# Designing an antibody against Pcc1

The target is the transcription factor Pcc1 from Candidatus Marsarchaeota group 2: MYSKRMVRRLWPSPSEVCSVSTSTLGLTEVDAELCVHMVSPAQAESVYWAVLPEVETWPRGATSVRLTLSGSTVCAYIHATRISDMRAALNSVGSWLHVAATLLGEVA

The starting design is an antibody Fv, with its heavy chain (HC) and light chain (LC) each numbered sequentially: VH: QVQLQQPGAELVKPGASVKLSCKASGYNFLYDYMNWVKQRPGQGLEWIGNVLPRNGVTNYNEKFKNKATLTVDTSSSTAYMQLSSLTSDDSAFYYCVRTVNLIEPYWGQGTLVTVSA VL: EIVMTQAAPSVPVTPGESVSISCRSSKSLLSYGGINRLNWFLQRPGQSPQLLIYRASDRASGVPDRFSGSGSETAFTLRTSRVEAEDVGVYYCMQVASDTRTFGSGTKLELK

The two are predicted to dock like this:
């Protein structure tokens, strides 16, 4: 289905023209949600409070990070205007969550 | 420019319910908790609760969990608080307050609710 | 629940005087990184509350440097030097160390 539609454009037939592309999108905003589900509410709370200072010192600009705690789950919500900034933010936040969970005795 | 728009006043009867609105603009509504704060005239501040618009998850002050219901409409960037079974003790200013990672830098102007027979 | 206590309901001051307002919590507000999760607000007559200090000691944007916050764990102080007429109002502390929030009862700063 995907590839058939990509090669088909000859004449003004009303058939649906569908091209699916892996090209870079023209973006104005990118949002991401990264959630870590812990074994207990106590672990999640410890991870939340350990990571929060890093989130609070996040450089100002078009990129923002918010950290939330709900039950046994810690979520980070990231807003950026460029994919490269989103990639960098995801790498940083993911590393902070991983390090905090490891150092605070997470049992995977 | 961040704005939190609230109606100036609501007049309601005892036993009824009221739904207060807070229309947000100038920031990404989904990712900041919206808080509600009560202040009776001439008295102090009481935190009622908050809601994260992204997922609708709420936290309530135990005192208010049978009085207030917090919801959001993400399509209109509007937070709502419903107050039920109104009494004279519910007559107060009610503020909506945006939280930025535990910091409350932006307050609405408040809605004065008057409960009068 | 974390109870916040402001023992003084009001403090009379003369313009130009320095003043301190106290706030105590029933539990430690100290969090990871040595950060105390306490905010201070000023509510001027007829206005919404305004954030002055967050994390016990950090001034909010636009707040004059005559305002400062100090303290740790369960005891906190807001100080304003050289009090001005615009500093009149009610000062509230608020804990943000849990998933709930608790305000102190407020301390009214009044000109003598």
């Amino acid at each position: 289905m995907y590839s058939k539609r990509m090669v088909r454009r000859l004449w003004p037939s009303p058939s649906e023209v569908c091209s699916v592309s892996t090209s870079t999108l023209g973006l104005t905003e990118v949002d991401a949600e990264l959630c870590v589900h812990m074994v207990s509410p106590a672990q999640a709370e410890s991870v939340y409070w350990a990571v929060l200072p890093e989130v609070e010192t996040w450089p100002r600009g078009a990129t923002s990070v918010r950290l939330t705690l709900s039950g046994s789950t810690v979520c980070a919500y990231i807003h950026a205007t460029r994919i490269s900034d989103m990639r960098a933010a995801l790498n940083s936040v993911g590393s902070w969550l991983h390090v905090a969970a490891t150092l605070l005795g997470e049992v995977a | 420019q961040v704005q939190l728009q609230q109606p100036g006043a609501e007049l309601v009867k005892p036993g009824a319910s009221v739904k207060l609105s807070c229309k947000a603009s100038g920031y990404n509504f989904l990712y900041d908790y919206m808080n509600w704060v009560k202040q009776r005239p001439g008295q102090g501040l009481e935190w009622i609760g908050n809601v994260l618009p992204r997922n609708g998850v709420t936290n309530y002050n135990e005192k208010f969990k049978n009085k207030a219901t917090l919801t959001v409409d993400t399509s209109s960037s509007t937070a709502y608080m419903q107050l039920s079974s109104l009494t004279s003790d519910d007559s107060a200013f009610y503020y909506c307050v945006r939280t930025v990672n535990l910091i409350e830098p932006y307050w609405g102007q408040g809605t004065l609710v008057t409960v009068s027979a | 629940e974390i109870v916040m206590t402001q023992a003084a309901p009001s403090v009379p001051v003369t313009p130009g005087e320095s003043v301190s307002i106290s706030c105590r919590s029933s539990k430690s507000l100290l969090s990871y990184g040595g950060i105390n999760r306490l905010n201070w607000f000023l509510q001027r007559p007829g206005q919404s509350p305004q954030l002055l200090i967050y994390r016990a000691s950090d001034r909010a944007s636009g707040v004059p440097d005559r305002f400062s916050g100090s303290g740790s764990e369960t005891a906190f102080t807001l100080r304003t030097s050289r009090v001005e007429a615009e500093d009149v109002g009610v000062y509230y502390c608020m804990q943000v160390a849990s998933d709930t929030r608790t305000f102190g009862s407020g301390t009214k700063l009044e000109l003598k």

Nothing here was measured, so every structure and every change in binding is a model's prediction.

## 1. What does V to P at LC position 96 do?

Predicted binding is much weaker than for the starting sequence, which remains the working design. LC V96, in CDR-L3, only grazes the target's W49, yet the mutant cannot be placed reliably on the target. Proline restricts the backbone and may distort the loop.

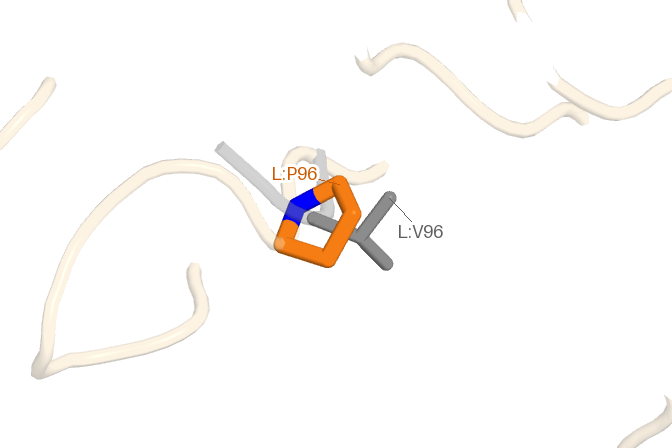
V to P at LC position 96, with no target residue near enough to draw; close-ups show old side chains in gray, new ones in orange and target residues in blue. Throughout, dashed lines are the polar contacts of just the one model drawn; the text follows the consensus of the predictions, so the two can differ.

## 2. How does V to F at LC position 96 fare?

The modelled interface deteriorates sharply. A larger ring might have extended the faint contact with target W49, but no dependable binding mode emerges. Perhaps the loop needs a compact side chain here.

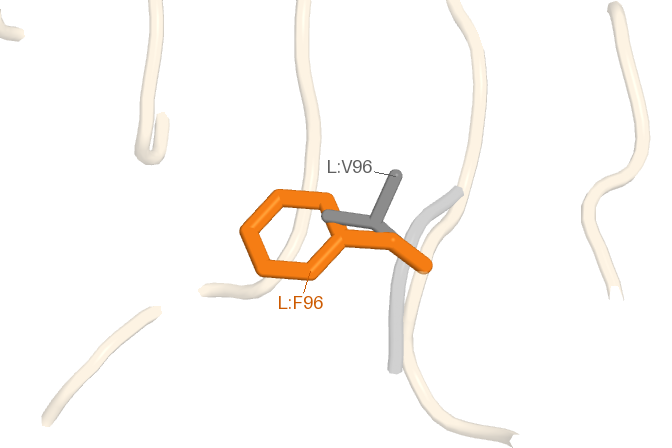
V to F at LC position 96, overlaid on the earlier pose, with no target residue near enough to draw.

## 3. What follows from D to L at HC position 32, R to K at HC position 54 and R to K at HC position 98?

This mutant is predicted to bind far more weakly, and its placement is uncertain. In the working design, HC D32 forms a salt bridge with target R66, HC R54 pairs with target E33 and rests against target Y77, and HC R98 lies near R66. Leucine cannot replace the acid's charge, a plausible cost, but no substitution can be singled out.

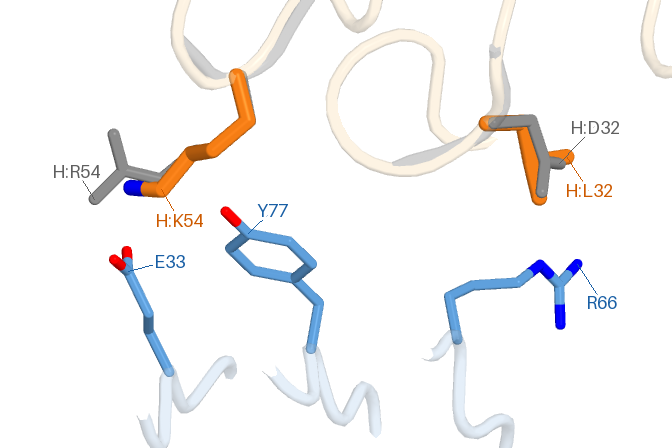
D to L at HC position 32 and R to K at HC position 54, overlaid on the earlier pose, with target E33, R66 and Y77.

## 4. What happens with S to N at LC position 31?

The substitution is predicted to diminish binding greatly. LC S31, in CDR-L1, just brushes target W49, and with asparagine the model finds no convincing complex. So light a contact explains little, though room may be limited.

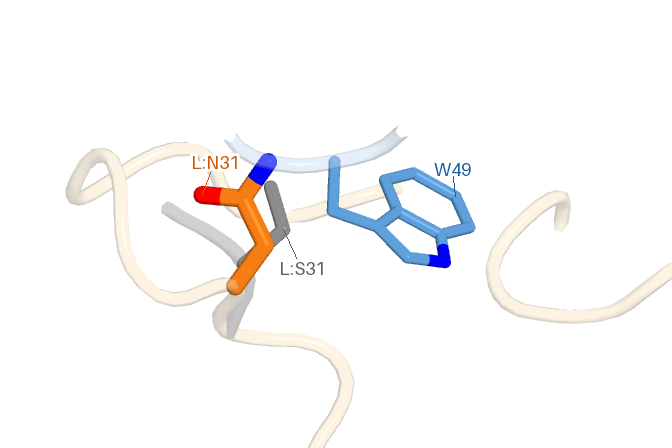
S to N at LC position 31, overlaid on the earlier pose, beside target W49.

## 5. What comes of Y to M at HC position 33, R to Y at LC position 55 and A to P at LC position 97?

Predicted binding is far weaker, with no trustworthy pose. The mutant gives up the HC Y33 ring that lies against target T68 and the LC R55 salt bridge to target E56. It also puts proline where LC A97 skims target W49. Any of these could contribute.

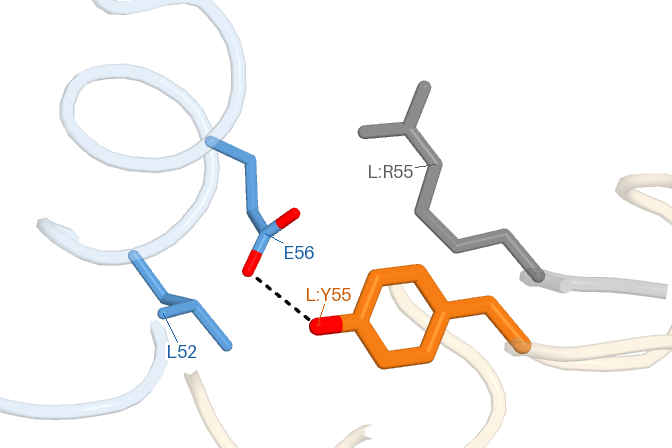
R to Y at LC position 55, with target L52 and E56.

## 6. How does N to W at HC position 101 affect binding?

The modelled interface deteriorates badly. HC N101, in CDR-H3, hydrogen-bonds to the backbone of target V65 and L67 and sits against target R66. Its small amide can both donate and accept hydrogen bonds, which suits an exposed strand edge. Tryptophan probably cannot reproduce that fit, and the mutant has no reliable placement.

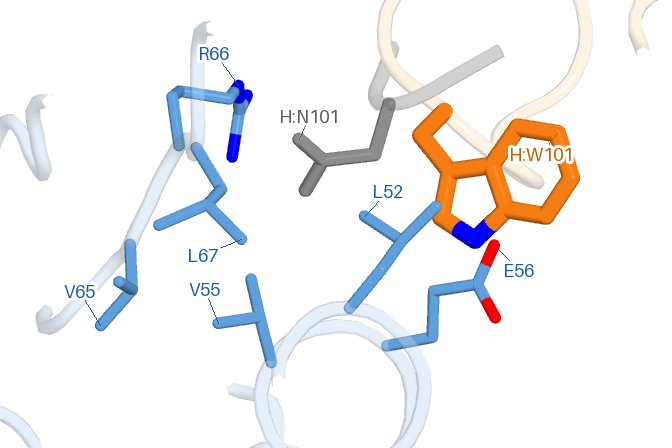
N to W at HC position 101, overlaid on the earlier pose, with target V65, R66, L67 and their neighbors.

## 7. What does R to K at HC position 54 do alone?

This mutant is predicted to bind more tightly and becomes the working design. In CDR-H2, the lysine keeps the arginine's contact with target Y77 but loses the salt bridge to target E33. That bridge therefore seems dispensable, although the contacts do not explain the gain. The setback in mutant 3 probably arose from the accompanying substitutions.

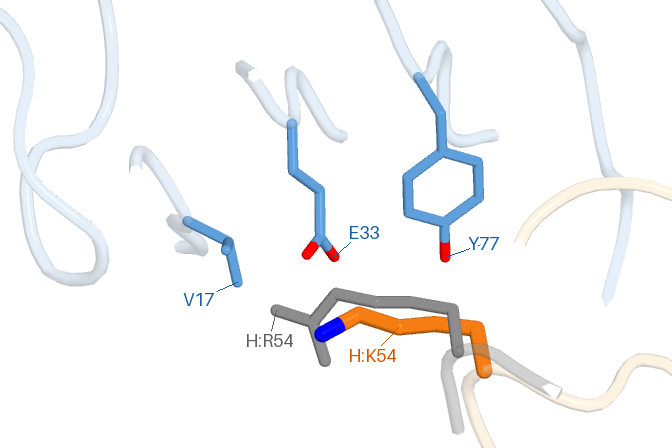
R to K at HC position 54, with target V17, E33 and Y77.

## 8. What is the effect of R to E at LC position 37?

Predicted binding is much weaker. LC R37 lies along target W49 and L52 and ends in a salt bridge with target E56, using both its length and its charge. Glutamate is shorter and would likely repel E56. The model no longer settles on a complex.

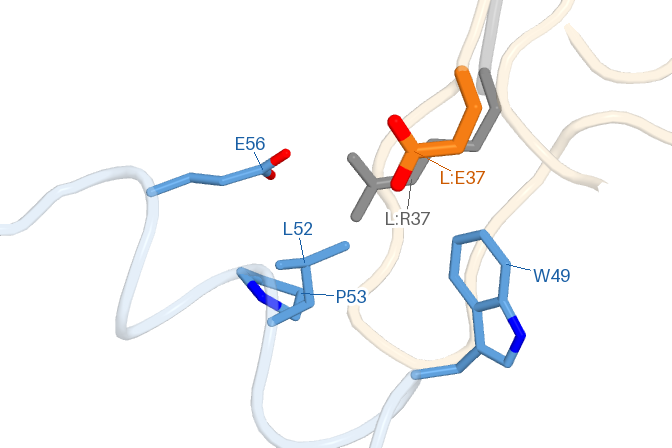
R to E at LC position 37, overlaid on the earlier pose, with target W49, L52, P53 and E56.

## 9. How does R to S at HC position 98 turn out?

It is predicted to diminish binding severely. HC R98 sits close to the similarly charged target R66, so removing it could look like a relief, yet the mutant cannot be docked convincingly. The contacts offer no explanation. The arginine may support CDR-H3 from its base.

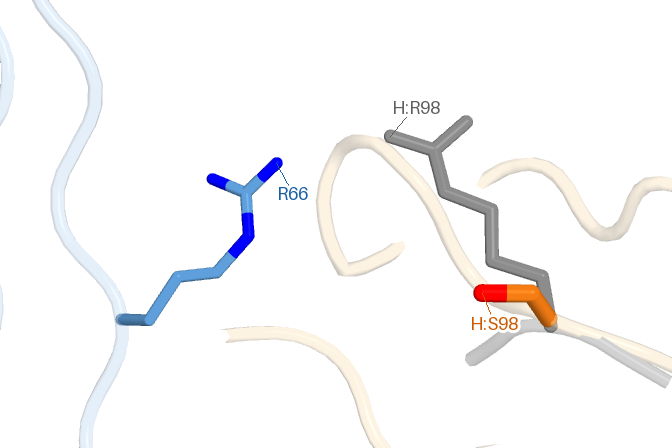
R to S at HC position 98, overlaid on the earlier pose, near target R66.

## 10. What about N to I at HC position 101?

The mutant is predicted to bind far more weakly and has no dependable pose. In the working design, HC N101 touches target L52 as well as R66, which might seem to invite a hydrophobic residue. But isoleucine's side chain cannot hydrogen-bond to the backbone of target V65 and L67. Together with the tryptophan result, this suggests that the amide matters.

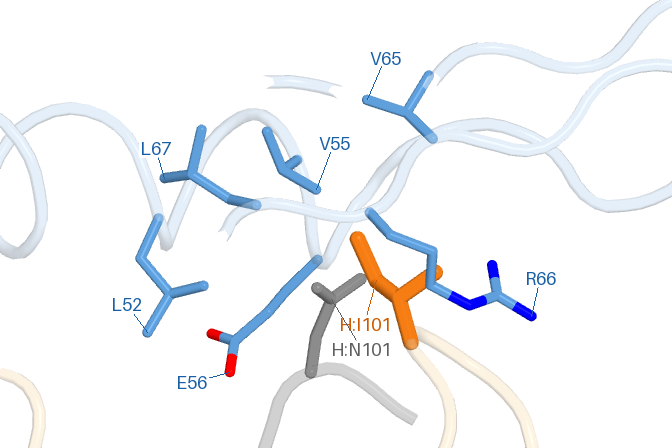
N to I at HC position 101, overlaid on the earlier pose, with target L52, V65, R66, L67 and their neighbors.

## 11. What does Y to I at LC position 32 bring?

The modelled interface deteriorates steeply, leaving the binder's placement uncertain. LC Y32, in CDR-L1, covers W49 and A50 on a target helix. Isoleucine is hydrophobic too, but its short, branched shape is probably a poor replacement for a flat ring.

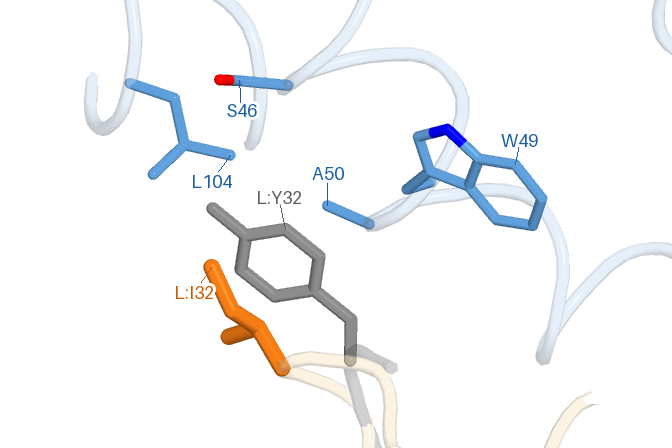
Y to I at LC position 32, overlaid on the earlier pose, with target S46, W49, A50 and L104.

## 12. How does D to T at LC position 99 perform?

It is predicted to boost binding, and the working design takes it on. The aspartate in CDR-L3 makes no consistent contact with the target, while threonine lightly touches target L69. HC Y33 also gains a hydrogen bond to the L69 backbone. Removing a charge may let this side of the antibody settle closer to the strand.

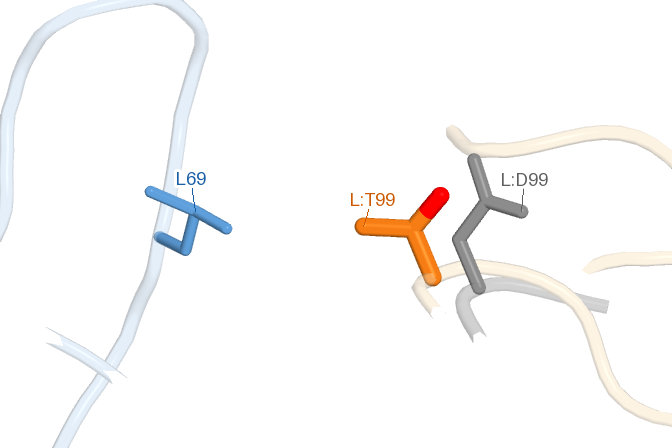
D to T at LC position 99, beside target L69.

## 13. What changes with Y to F at LC position 32?

Predicted binding is weaker, though the loss is smaller than with isoleucine, and tyrosine stays. Phenylalanine preserves the contacts with target W49 and A50, while HC N101 loses touch with target L52. The ring appears to do much of the work, and dropping the hydroxyl may subtly shift the fit.

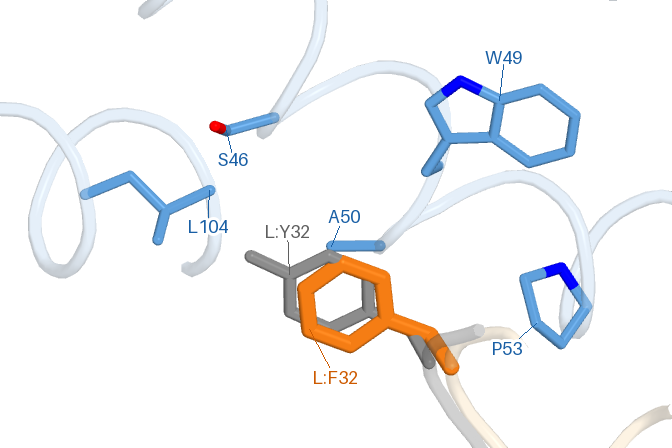
Y to F at LC position 32, with target S46, W49, A50, P53 and L104.

## 14. What results from S to Y at LC position 98?

This mutant is predicted to bind much more weakly. The serine grazes target W49, whereas the tyrosine makes no lasting contact with the target. That small loss hardly accounts for the drop, but the added bulk may disturb CDR-L3.

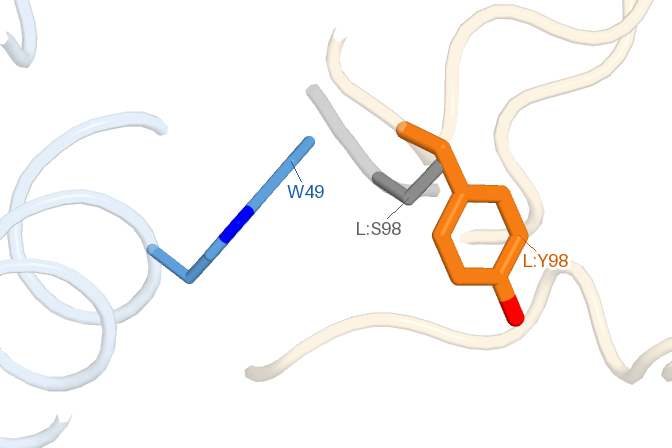
S to Y at LC position 98, near target W49.

## 15. What does L to R at HC position 52 do?

The modelled interface deteriorates greatly. Both leucine and arginine rest against target T68, so the contacts alone do not reveal why. One possibility is that this CDR-H2 position suits a compact hydrophobic residue better than a long, charged one with no acidic partner.

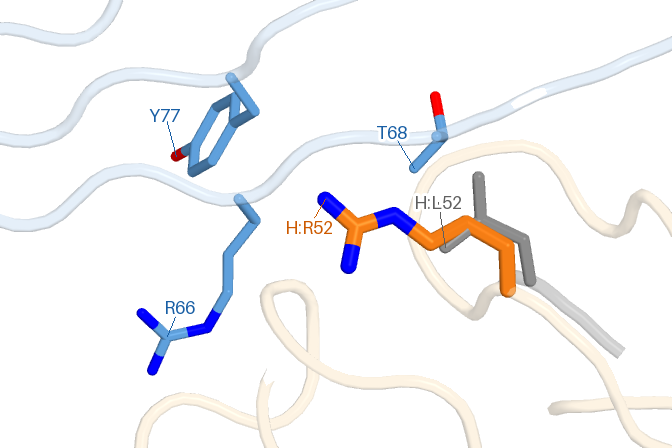
L to R at HC position 52, with target R66, T68 and Y77.

## 16. What happens with P to Y at HC position 105, S to G at LC position 31 and Y to F at LC position 32?

Predicted binding is stronger, and all three substitutions enter the working design. LC F32 keeps target W49 and A50 and now reaches target L104. LC G31 gives up the serine's faint contact with W49, and HC Y31 loses a contact with target R66. HC position 105, in CDR-H3, has no steady hold on the target before or after.

Phenylalanine alone was unfavorable, so the gain depends on one or both of its companions. Glycine may free the loop to reposition the ring, but no mutant isolates that effect.

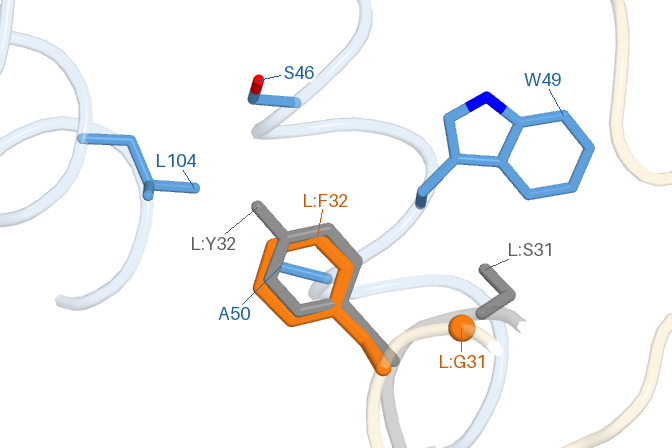
S to G at LC position 31 and Y to F at LC position 32, with target S46, W49, A50 and L104.

## 17. How does Y to I at HC position 31 compare?

Predicted binding is essentially unchanged, and the working design keeps its tyrosine. Isoleucine retains the contact with target Y77 and adds one with target R66. This CDR-H1 position seems to accept hydrophobic bulk without requiring a ring.

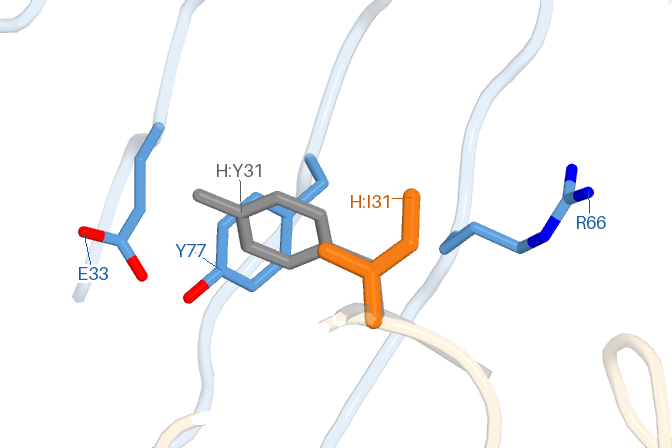
Y to I at HC position 31, with target E33, R66 and Y77.

## 18. What follows from Y to T at HC position 33, V to I at LC position 96 and A to N at LC position 97?

The combination is predicted to diminish binding and is set aside. HC T33 loses the tyrosine's contact with target T68 and its hydrogen bond to the target L69 backbone. LC I96 still skims target W49, LC N97 no longer does, and LC R37 slips off target L52. Losing the tyrosine is a likely cause, though it is not tested alone.

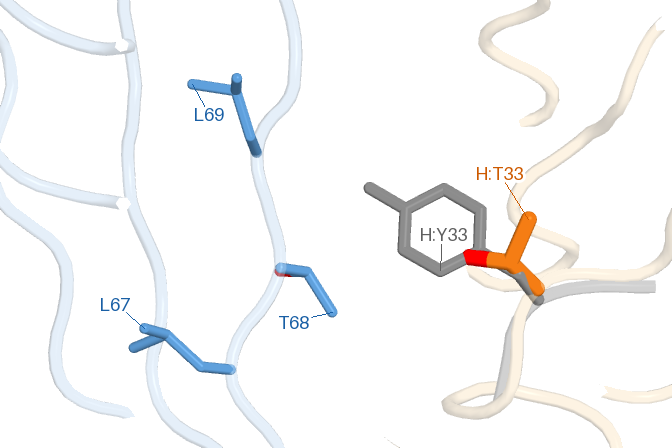
Y to T at HC position 33, with target L67, T68 and L69.

## What does this target want from a binder?

The best design overall is mutant 16, predicted to bind far more tightly than the start, with a confidently modelled interface. Its HC carries R to K at position 54 and P to Y at position 105. Its LC carries S to G at position 31, Y to F at position 32 and D to T at position 99.

Its sequence is: VH: QVQLQQPGAELVKPGASVKLSCKASGYNFLYDYMNWVKQRPGQGLEWIGNVLPKNGVTNYNEKFKNKATLTVDTSSSTAYMQLSSLTSDDSAFYYCVRTVNLIEYYWGQGTLVTVSA VL: EIVMTQAAPSVPVTPGESVSISCRSSKSLLGFGGINRLNWFLQRPGQSPQLLIYRASDRASGVPDRFSGSGSETAFTLRTSRVEAEDVGVYYCMQVASTTRTFGSGTKLELK

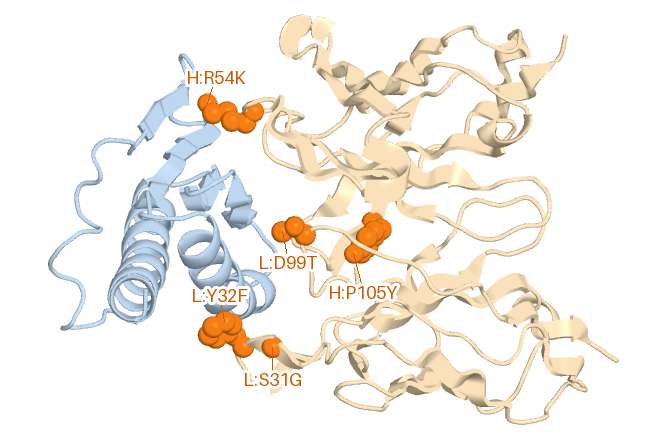
The final complex, with the target in pale blue, the binder in pale orange and side chains that differ from the start as orange spheres.

Along the target's strands, the predictions favor asparagine at HC position 101 to meet the V65 and L67 backbone. They also support keeping HC Y33 against T68 and L69, HC L52 on T68 and an acid at HC position 32 opposite R66, though positions 32 and 33 were only changed in combinations. Lysine is favored at HC position 54, and neutral threonine at LC position 99.

On the helical face, the predictions favor an aromatic ring at LC position 32 over target W49 and A50, with phenylalanine preferred only alongside its companion substitutions. Positive charge from LC R37 and R55 meets target E56. The final model also has untested contacts, including HC L102 on target W49 and L52, LC I35 on target P53, and a salt bridge between HC E104 and target R60.

The predictions argue against an acid at LC position 37, arginine at HC position 52, proline at LC position 96 and trimming HC R98 to serine. They also discourage added bulk at LC positions 31, 96 and 98, where a faint contact with W49 does not seem to mean there is room to fill.